Biochemist: The target is a VanZ-like domain-containing protein from Desulfobacterales. The site spans largely hydrophobic helices and a proline-rich loop.

Target sequence: MARVFKYLLYYWLPVFIYCLLIFLQSSYPSPQTVPDIPHMDKFLHFVVYGILGILFFRAYSTLRIKNNVNLTIIISILSSGLYGISDELHQYFVPYREAELMDALANLLGSIGGVTVYFLSRRRC

Starting two-helix minibinder: PPPSEEEEKEERLERAYIISQFHFLKQQIIILKAIFKADDDGDPELVVETVLKAKIHHAFFLPYLYADQ

Structure prediction before any mutation:
């Protein structure tokens, strides 16, 4: 029982807090002036959801899903991608924010990339 | 001719937005590094601490983004 609380505190709480950070960032109205840096928004979506995917992967790894690494990878990517879709839907209701399909795609690709890189990196030391 | 007040305001907003995006990206890189370090050192508490600190830093920059309105 105490081990379960430690896993919730150290592995799942970062997921919750990071989801909250994403929600807060998406809730804040954008400046009326559009920035001149092309593709920066897509890159930030990619990076943010890559990190979220990694956090999900770390958290799901505590559940001992019959040592099925493939399942752990898949559910981590899906959980992060589904959160990204819900976040885009939420942005539809935020003033001066637009929901974009390309943002949802960037979120999904980031989740795939982040989980993949993290998984492969764990084998090197 | 010197730029109008509207052009000067637009330039300030653009620069402030670019700076805020860079700071946000830097925060994400710090979090990513903390995740790998926590795994390497066997110190999972580091991830929670780092993500919490990032939330505090983000709240600090929110007023600057809003003030550009």

Structural biologist: Every structure and change in binding here is predicted, not measured. Each variant is compared with the baseline, the best design so far, and only improvements carry forward. Residues are the binder's unless we say "target".

Biochemist: In helix 1, Q21 rests on target M40 and L44, while D39 grazes target Y118 and R122. Is Q21K with D39E an upgrade?

Structural biologist: No, more of a predicted sidegrade. K21 forms a salt bridge with target D41, and E39 with target R122. The cost of shedding water may offset these pairings.

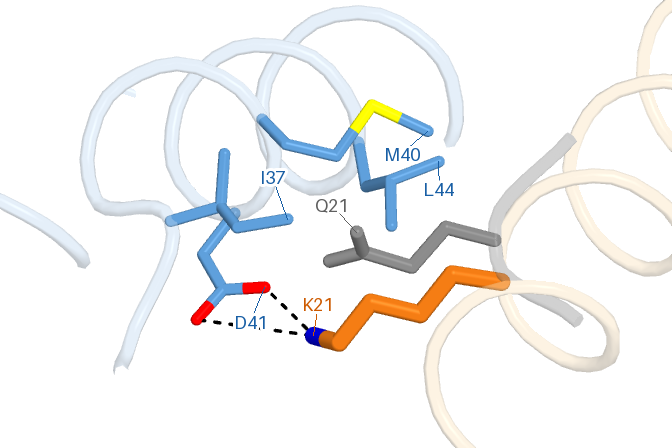
Q21K is shown near target M40, D41 and L44, with the old side chain gray, the new orange and target residues blue. The close-ups each come from a single predicted structure, whose polar contacts are dashed; the description keeps to bonds found in a majority of the models.

Biochemist: I31 touches target Y18, and I35 meets target I54, L55 and Y118. What would you expect I31E plus I35L to do to binding?

Structural biologist: I'd expect it to weaken greatly. No reliable pose emerges, so contacts can't explain it, but placing a charge against a hydrophobic surface is a plausible cause.

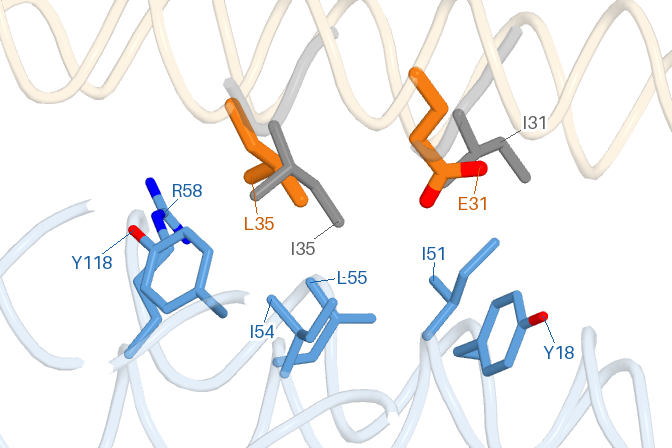
I31E and I35L appear with target Y18, I54, L55 and Y118.

Biochemist: Q21 lies against target M40 and L44, and Q28 hydrogen-bonds to target Y18. What happens if we go with Q21L and Q28Y?

Structural biologist: Predicted binding gets weaker. L21 only brushes target L44, Y28 hydrogen-bonds to target Q25 instead, and neighbouring packing loosens. The bulky ring may crowd the interface, though neither swap is isolated.

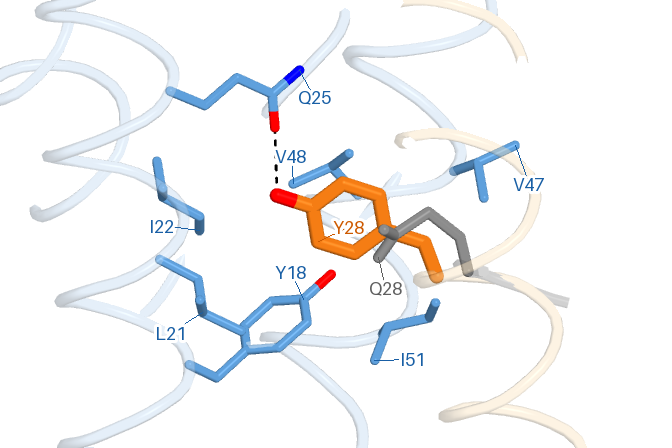
Q28Y is shown among target Y18, Q25, V48 and I51.

Biochemist: L13 has no stable contact, and L32 touches target I51. With L13F and L32I, is binding stronger or weaker?

Structural biologist: Neither; about equal as modelled. F13 reaches target P31 and I32 keeps target I51, but Q21 loses its packing, perhaps cancelling the gain.

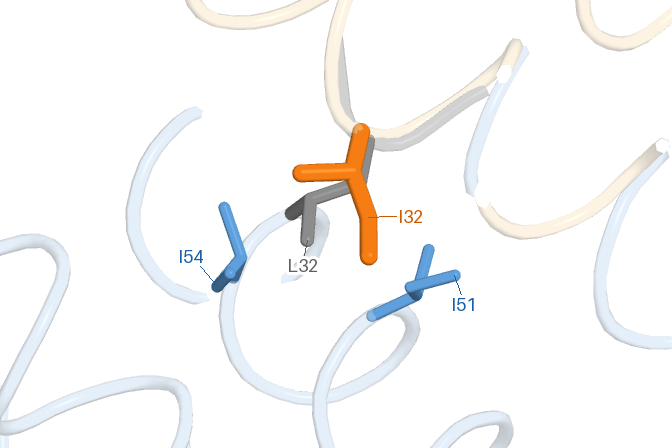
L32I appears beside target I51 and I54.

Biochemist: In helix 2, L62 touches target Y28, while L65 has no regular partner. Does L62V with L65F gain or lose affinity?

Structural biologist: Neither; predicted affinity is conserved, probably because V62 still reaches target Y28 and F65 finds nothing to hold.

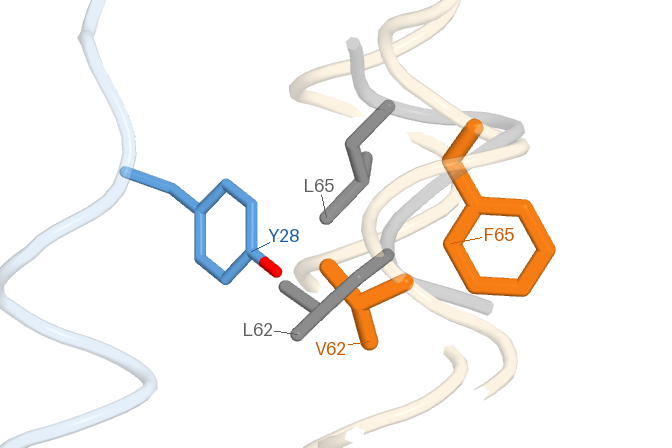
L62V and L65F are drawn with target Y28.

Biochemist: I31 sits on target Y18, and L62 on target Y28. Assume I31L and L62M are introduced. Is binding predicted to drop?

Structural biologist: No, it's predicted to stay level. L31 touches target Y18 and I51, while M62 disengages. Leucine presumably preserves isoleucine's aliphatic packing.

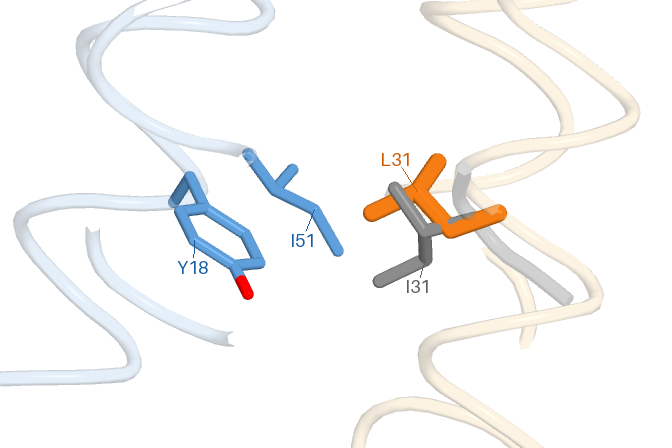
I31L appears beside target Y18 and I51.

Biochemist: E14 lacks a lasting contact, and Y66 skims target Y28. Is E14V with Y66F an upgrade?

Structural biologist: No, a predicted sidegrade. V14 meets target V34 and P35, and F66 settles on target Y28, but packing lost along helix 1 may balance that.

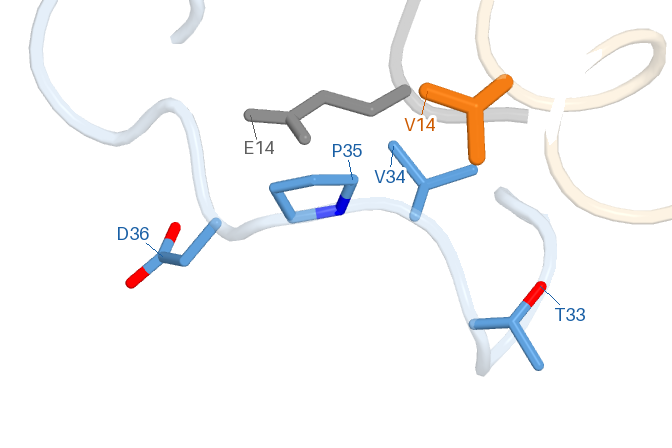
E14V is shown near target V34 and P35.

Biochemist: L25 nestles among target F43, L44 and V47, while the C-terminal Q69 is free. What would you expect from L25K plus Q69F?

Structural biologist: Weaker predicted binding. K25 only grazes target M40 and L44, and F69 stays free. Charged lysine probably suits this greasy patch poorly.

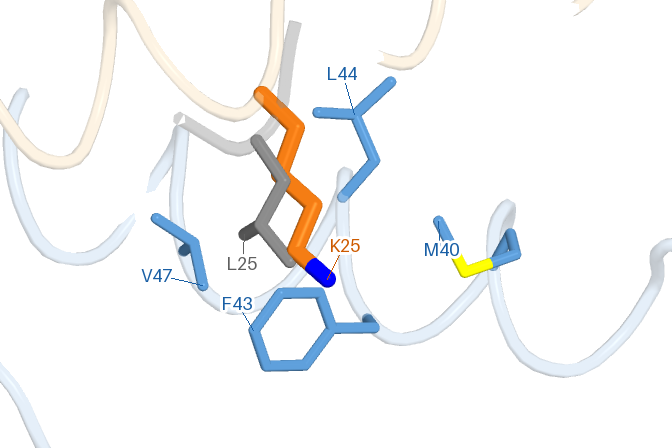
L25K appears with target M40, F43, L44 and V47.

Biochemist: Neither the N-terminal P1 nor E14 steadily touches the target. What happens with P1Q and E14Q?

Structural biologist: Predicted binding improves, so this becomes the baseline. Q14 meets target P31 and P35 and hydrogen-bonds to target T33's backbone, while Q1 stays free. L13 and Y17 also gain loop contacts, which may help, but neither swap can be credited alone.

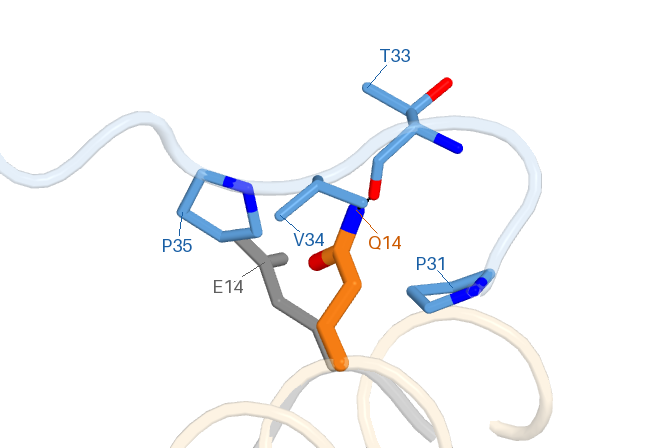
E14Q is shown near target P31, T33 and P35, with the old binder overlaid on the new pose.

Biochemist: K26 has no steady partner, while K55, in helix 2, lies across target I17, L20 and L21. With K26L and K55A, stronger or weaker?

Structural biologist: Stronger, as computed, and both swaps join the baseline. L26 stays off the target and A55 hardly reaches it. Removing a charge from a hydrophobic face may help, as might leucine stabilizing the binder's fold.

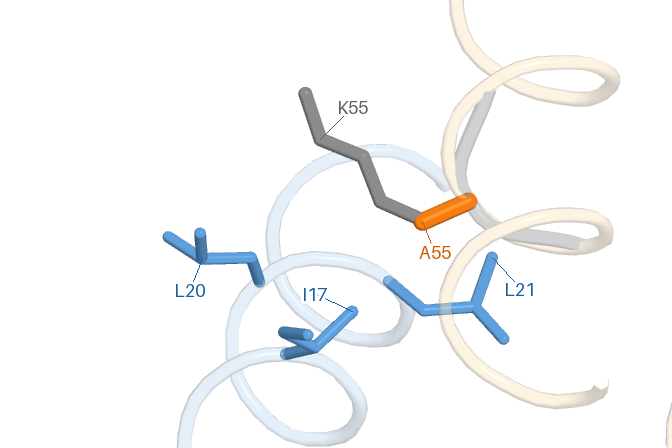
K55A appears with target I17, L20 and L21.

Biochemist: F22 touches target I37 and M40, and Q28 hydrogen-bonds to target Y18. Does F22Y with Q28A gain or lose affinity?

Structural biologist: Neither; modelled affinity holds. Y22 keeps target M40, and A28 loses the hydrogen bond. Extra packing by F24 and L25 may compensate.

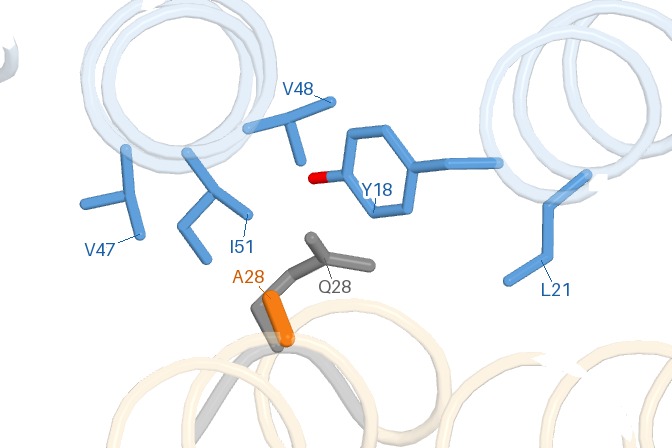
Q28A is shown among target Y18, V47, V48 and I51.

Biochemist: E10 hydrogen-bonds to the backbone of target Q32 and T33, and L13 covers target P29, S30 and P31. Assume E10M and L13N. Is binding predicted to drop?

Structural biologist: Yes, it's predicted to drop. M10 touches target T33 without those bonds, and N13 merely skims target P31. The grip on the loop probably loosens.

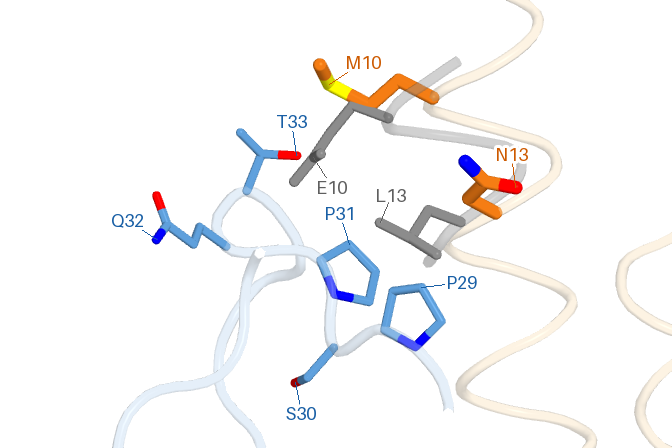
E10M and L13N appear beside target P29 through T33.

Biochemist: Q14 touches target P31 and hydrogen-bonds to target T33's backbone, while P63 rests on target Y28. Is Q14E with P63K an upgrade?

Structural biologist: Yes, a predicted upgrade, and the new baseline. The restored E14 keeps target P31 but loses the bond, and K63 only brushes target Y28. Contacts don't explain the gain; replacing proline may steady helix 2.

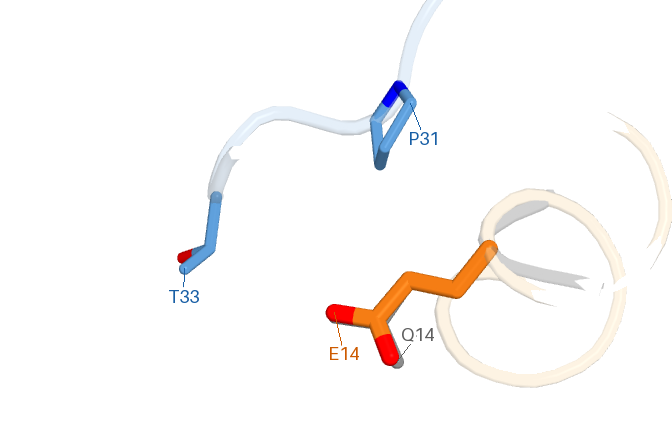
Q14E is shown near target P31 and T33.

Biochemist: Y17 meets target S30 and P31 and hydrogen-bonds to target D41, while Y66 covers target Y28 and P29. What would you expect from Y17W plus Y66A?

Structural biologist: I'd expect weaker binding. W17 still meets the loop but lacks the bond, and A66 loses contact. E10 and L13 lose packing too, suggesting a poorer fit along the loop.

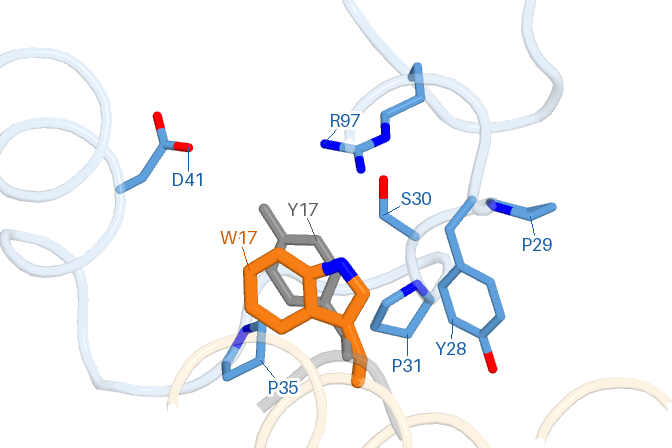
Y17W appears with target Y28, S30, P31 and D41.

Biochemist: E14 touches target P31, and F36 target Y118. What happens with E14Y and F36E?

Structural biologist: Nothing really; predicted binding is roughly unchanged. Y14 keeps target P31 and E36 disengages, so that aromatic contact may be dispensable.

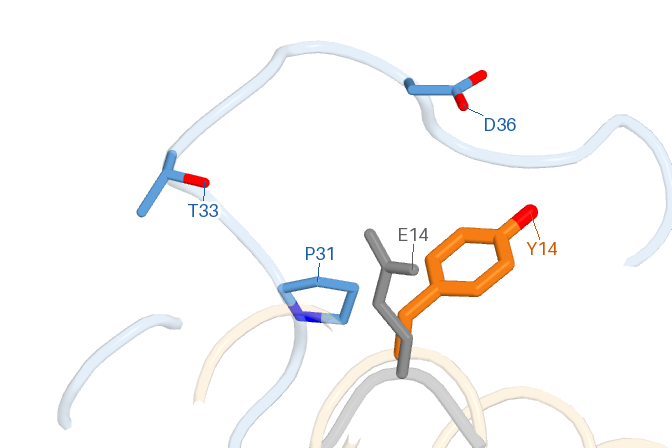
E14Y is shown near target P31, T33 and D36.

Biochemist: Y17 engages target S30, P31 and D41, and L52 touches target I17. With Y17V and L52V, stronger or weaker?

Structural biologist: Neither; about equal in the prediction. V17 retains only target S30, and V52 keeps target I17. Y17's hydrogen bond therefore seems inessential.

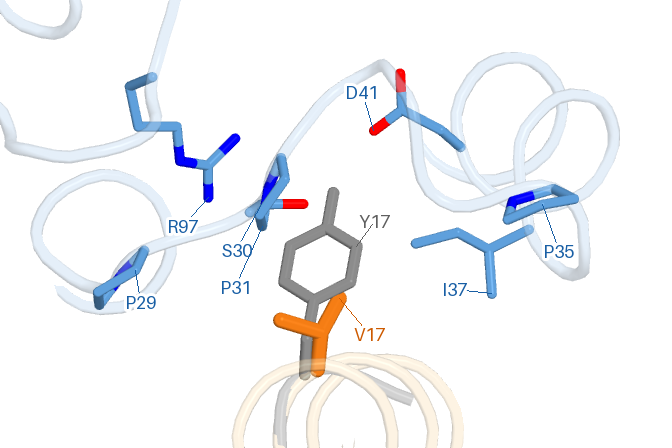
Y17V appears with target S30, P31 and D41.

Biochemist: F36 leans on target Y118, and V48 on target Y10, L13 and P14. Does F36I with V48K gain or lose affinity?

Structural biologist: Neither; computed affinity is conserved. I36 grazes target R122, and K48 lies along target L9, Y10 and L13. Lysine's hydrocarbon stem may pack while its charge stays exposed.

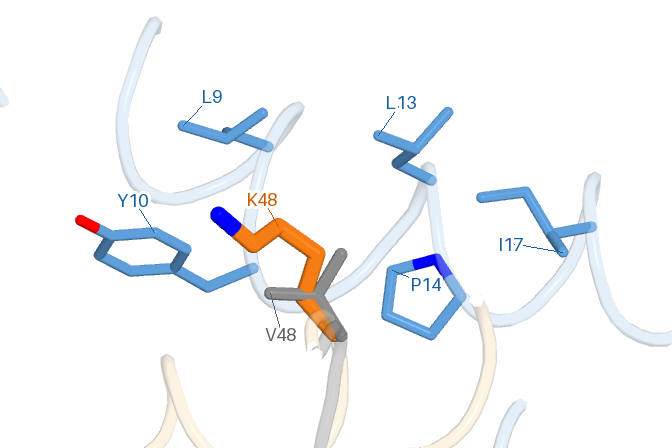
V48K is shown among target L9, Y10, L13 and P14.

Biochemist: I31 touches target Y18, while H58 meets target L21 and hydrogen-bonds to target Q25. Assume I31Y and H58I. Is binding predicted to drop?

Structural biologist: Yes, it's predicted to drop sharply. With no trustworthy pose, the cause is uncertain: tyrosine may be too bulky, and isoleucine cannot replace histidine's hydrogen bond.

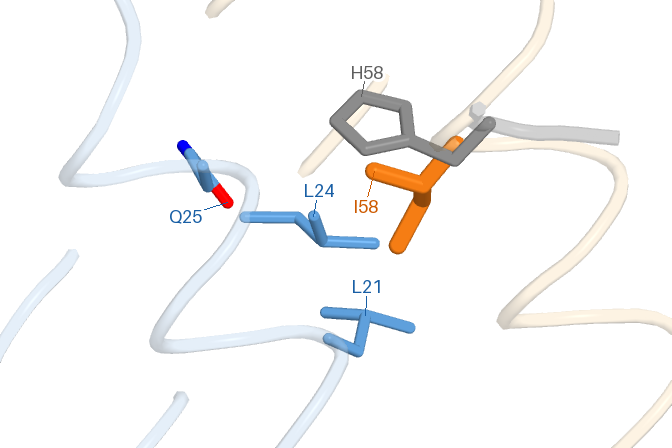
H58I appears beside target L21, L24 and Q25.

Biochemist: Which design is best overall?

Structural biologist: The one carrying P1Q, K26L, K55A and P63K. It is predicted to bind far better than the start, with a confidently modelled interface.

Final sequence: QPPSEEEEKEERLERAYIISQFHFLLQQIIILKAIFKADDDGDPELVVETVLKAAIHHAFFLKYLYADQ

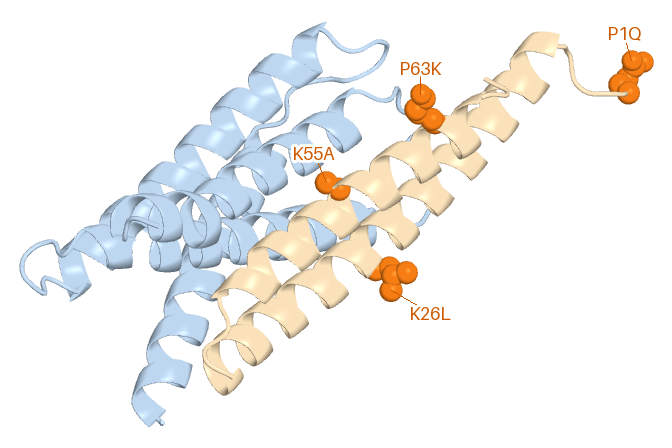
The final complex shows the target in pale blue, the binder in pale orange and changed side chains as orange spheres.

Biochemist: So what does this target want from a binder?

Structural biologist: The predictions favor hydrophobic side chains against its helices: F24, L25, L32, I35, V51 and L52, with isoleucine or leucine at 31. Its loop is held by E10's backbone hydrogen bonds, nonpolar L13 and an aromatic ring at 66, while H58 offers target Q25 a polar partner. They also favor alanine at 55 and replacing proline at 63, though each came with another swap. Positions 14, 36 and 62 look tolerant.

Avoid charge at 25 or 31, bulky rings at 28 or 31, and stripping the contacts at 10, 13, 58 or 66. Since the swaps come in pairs, each warning is an inference.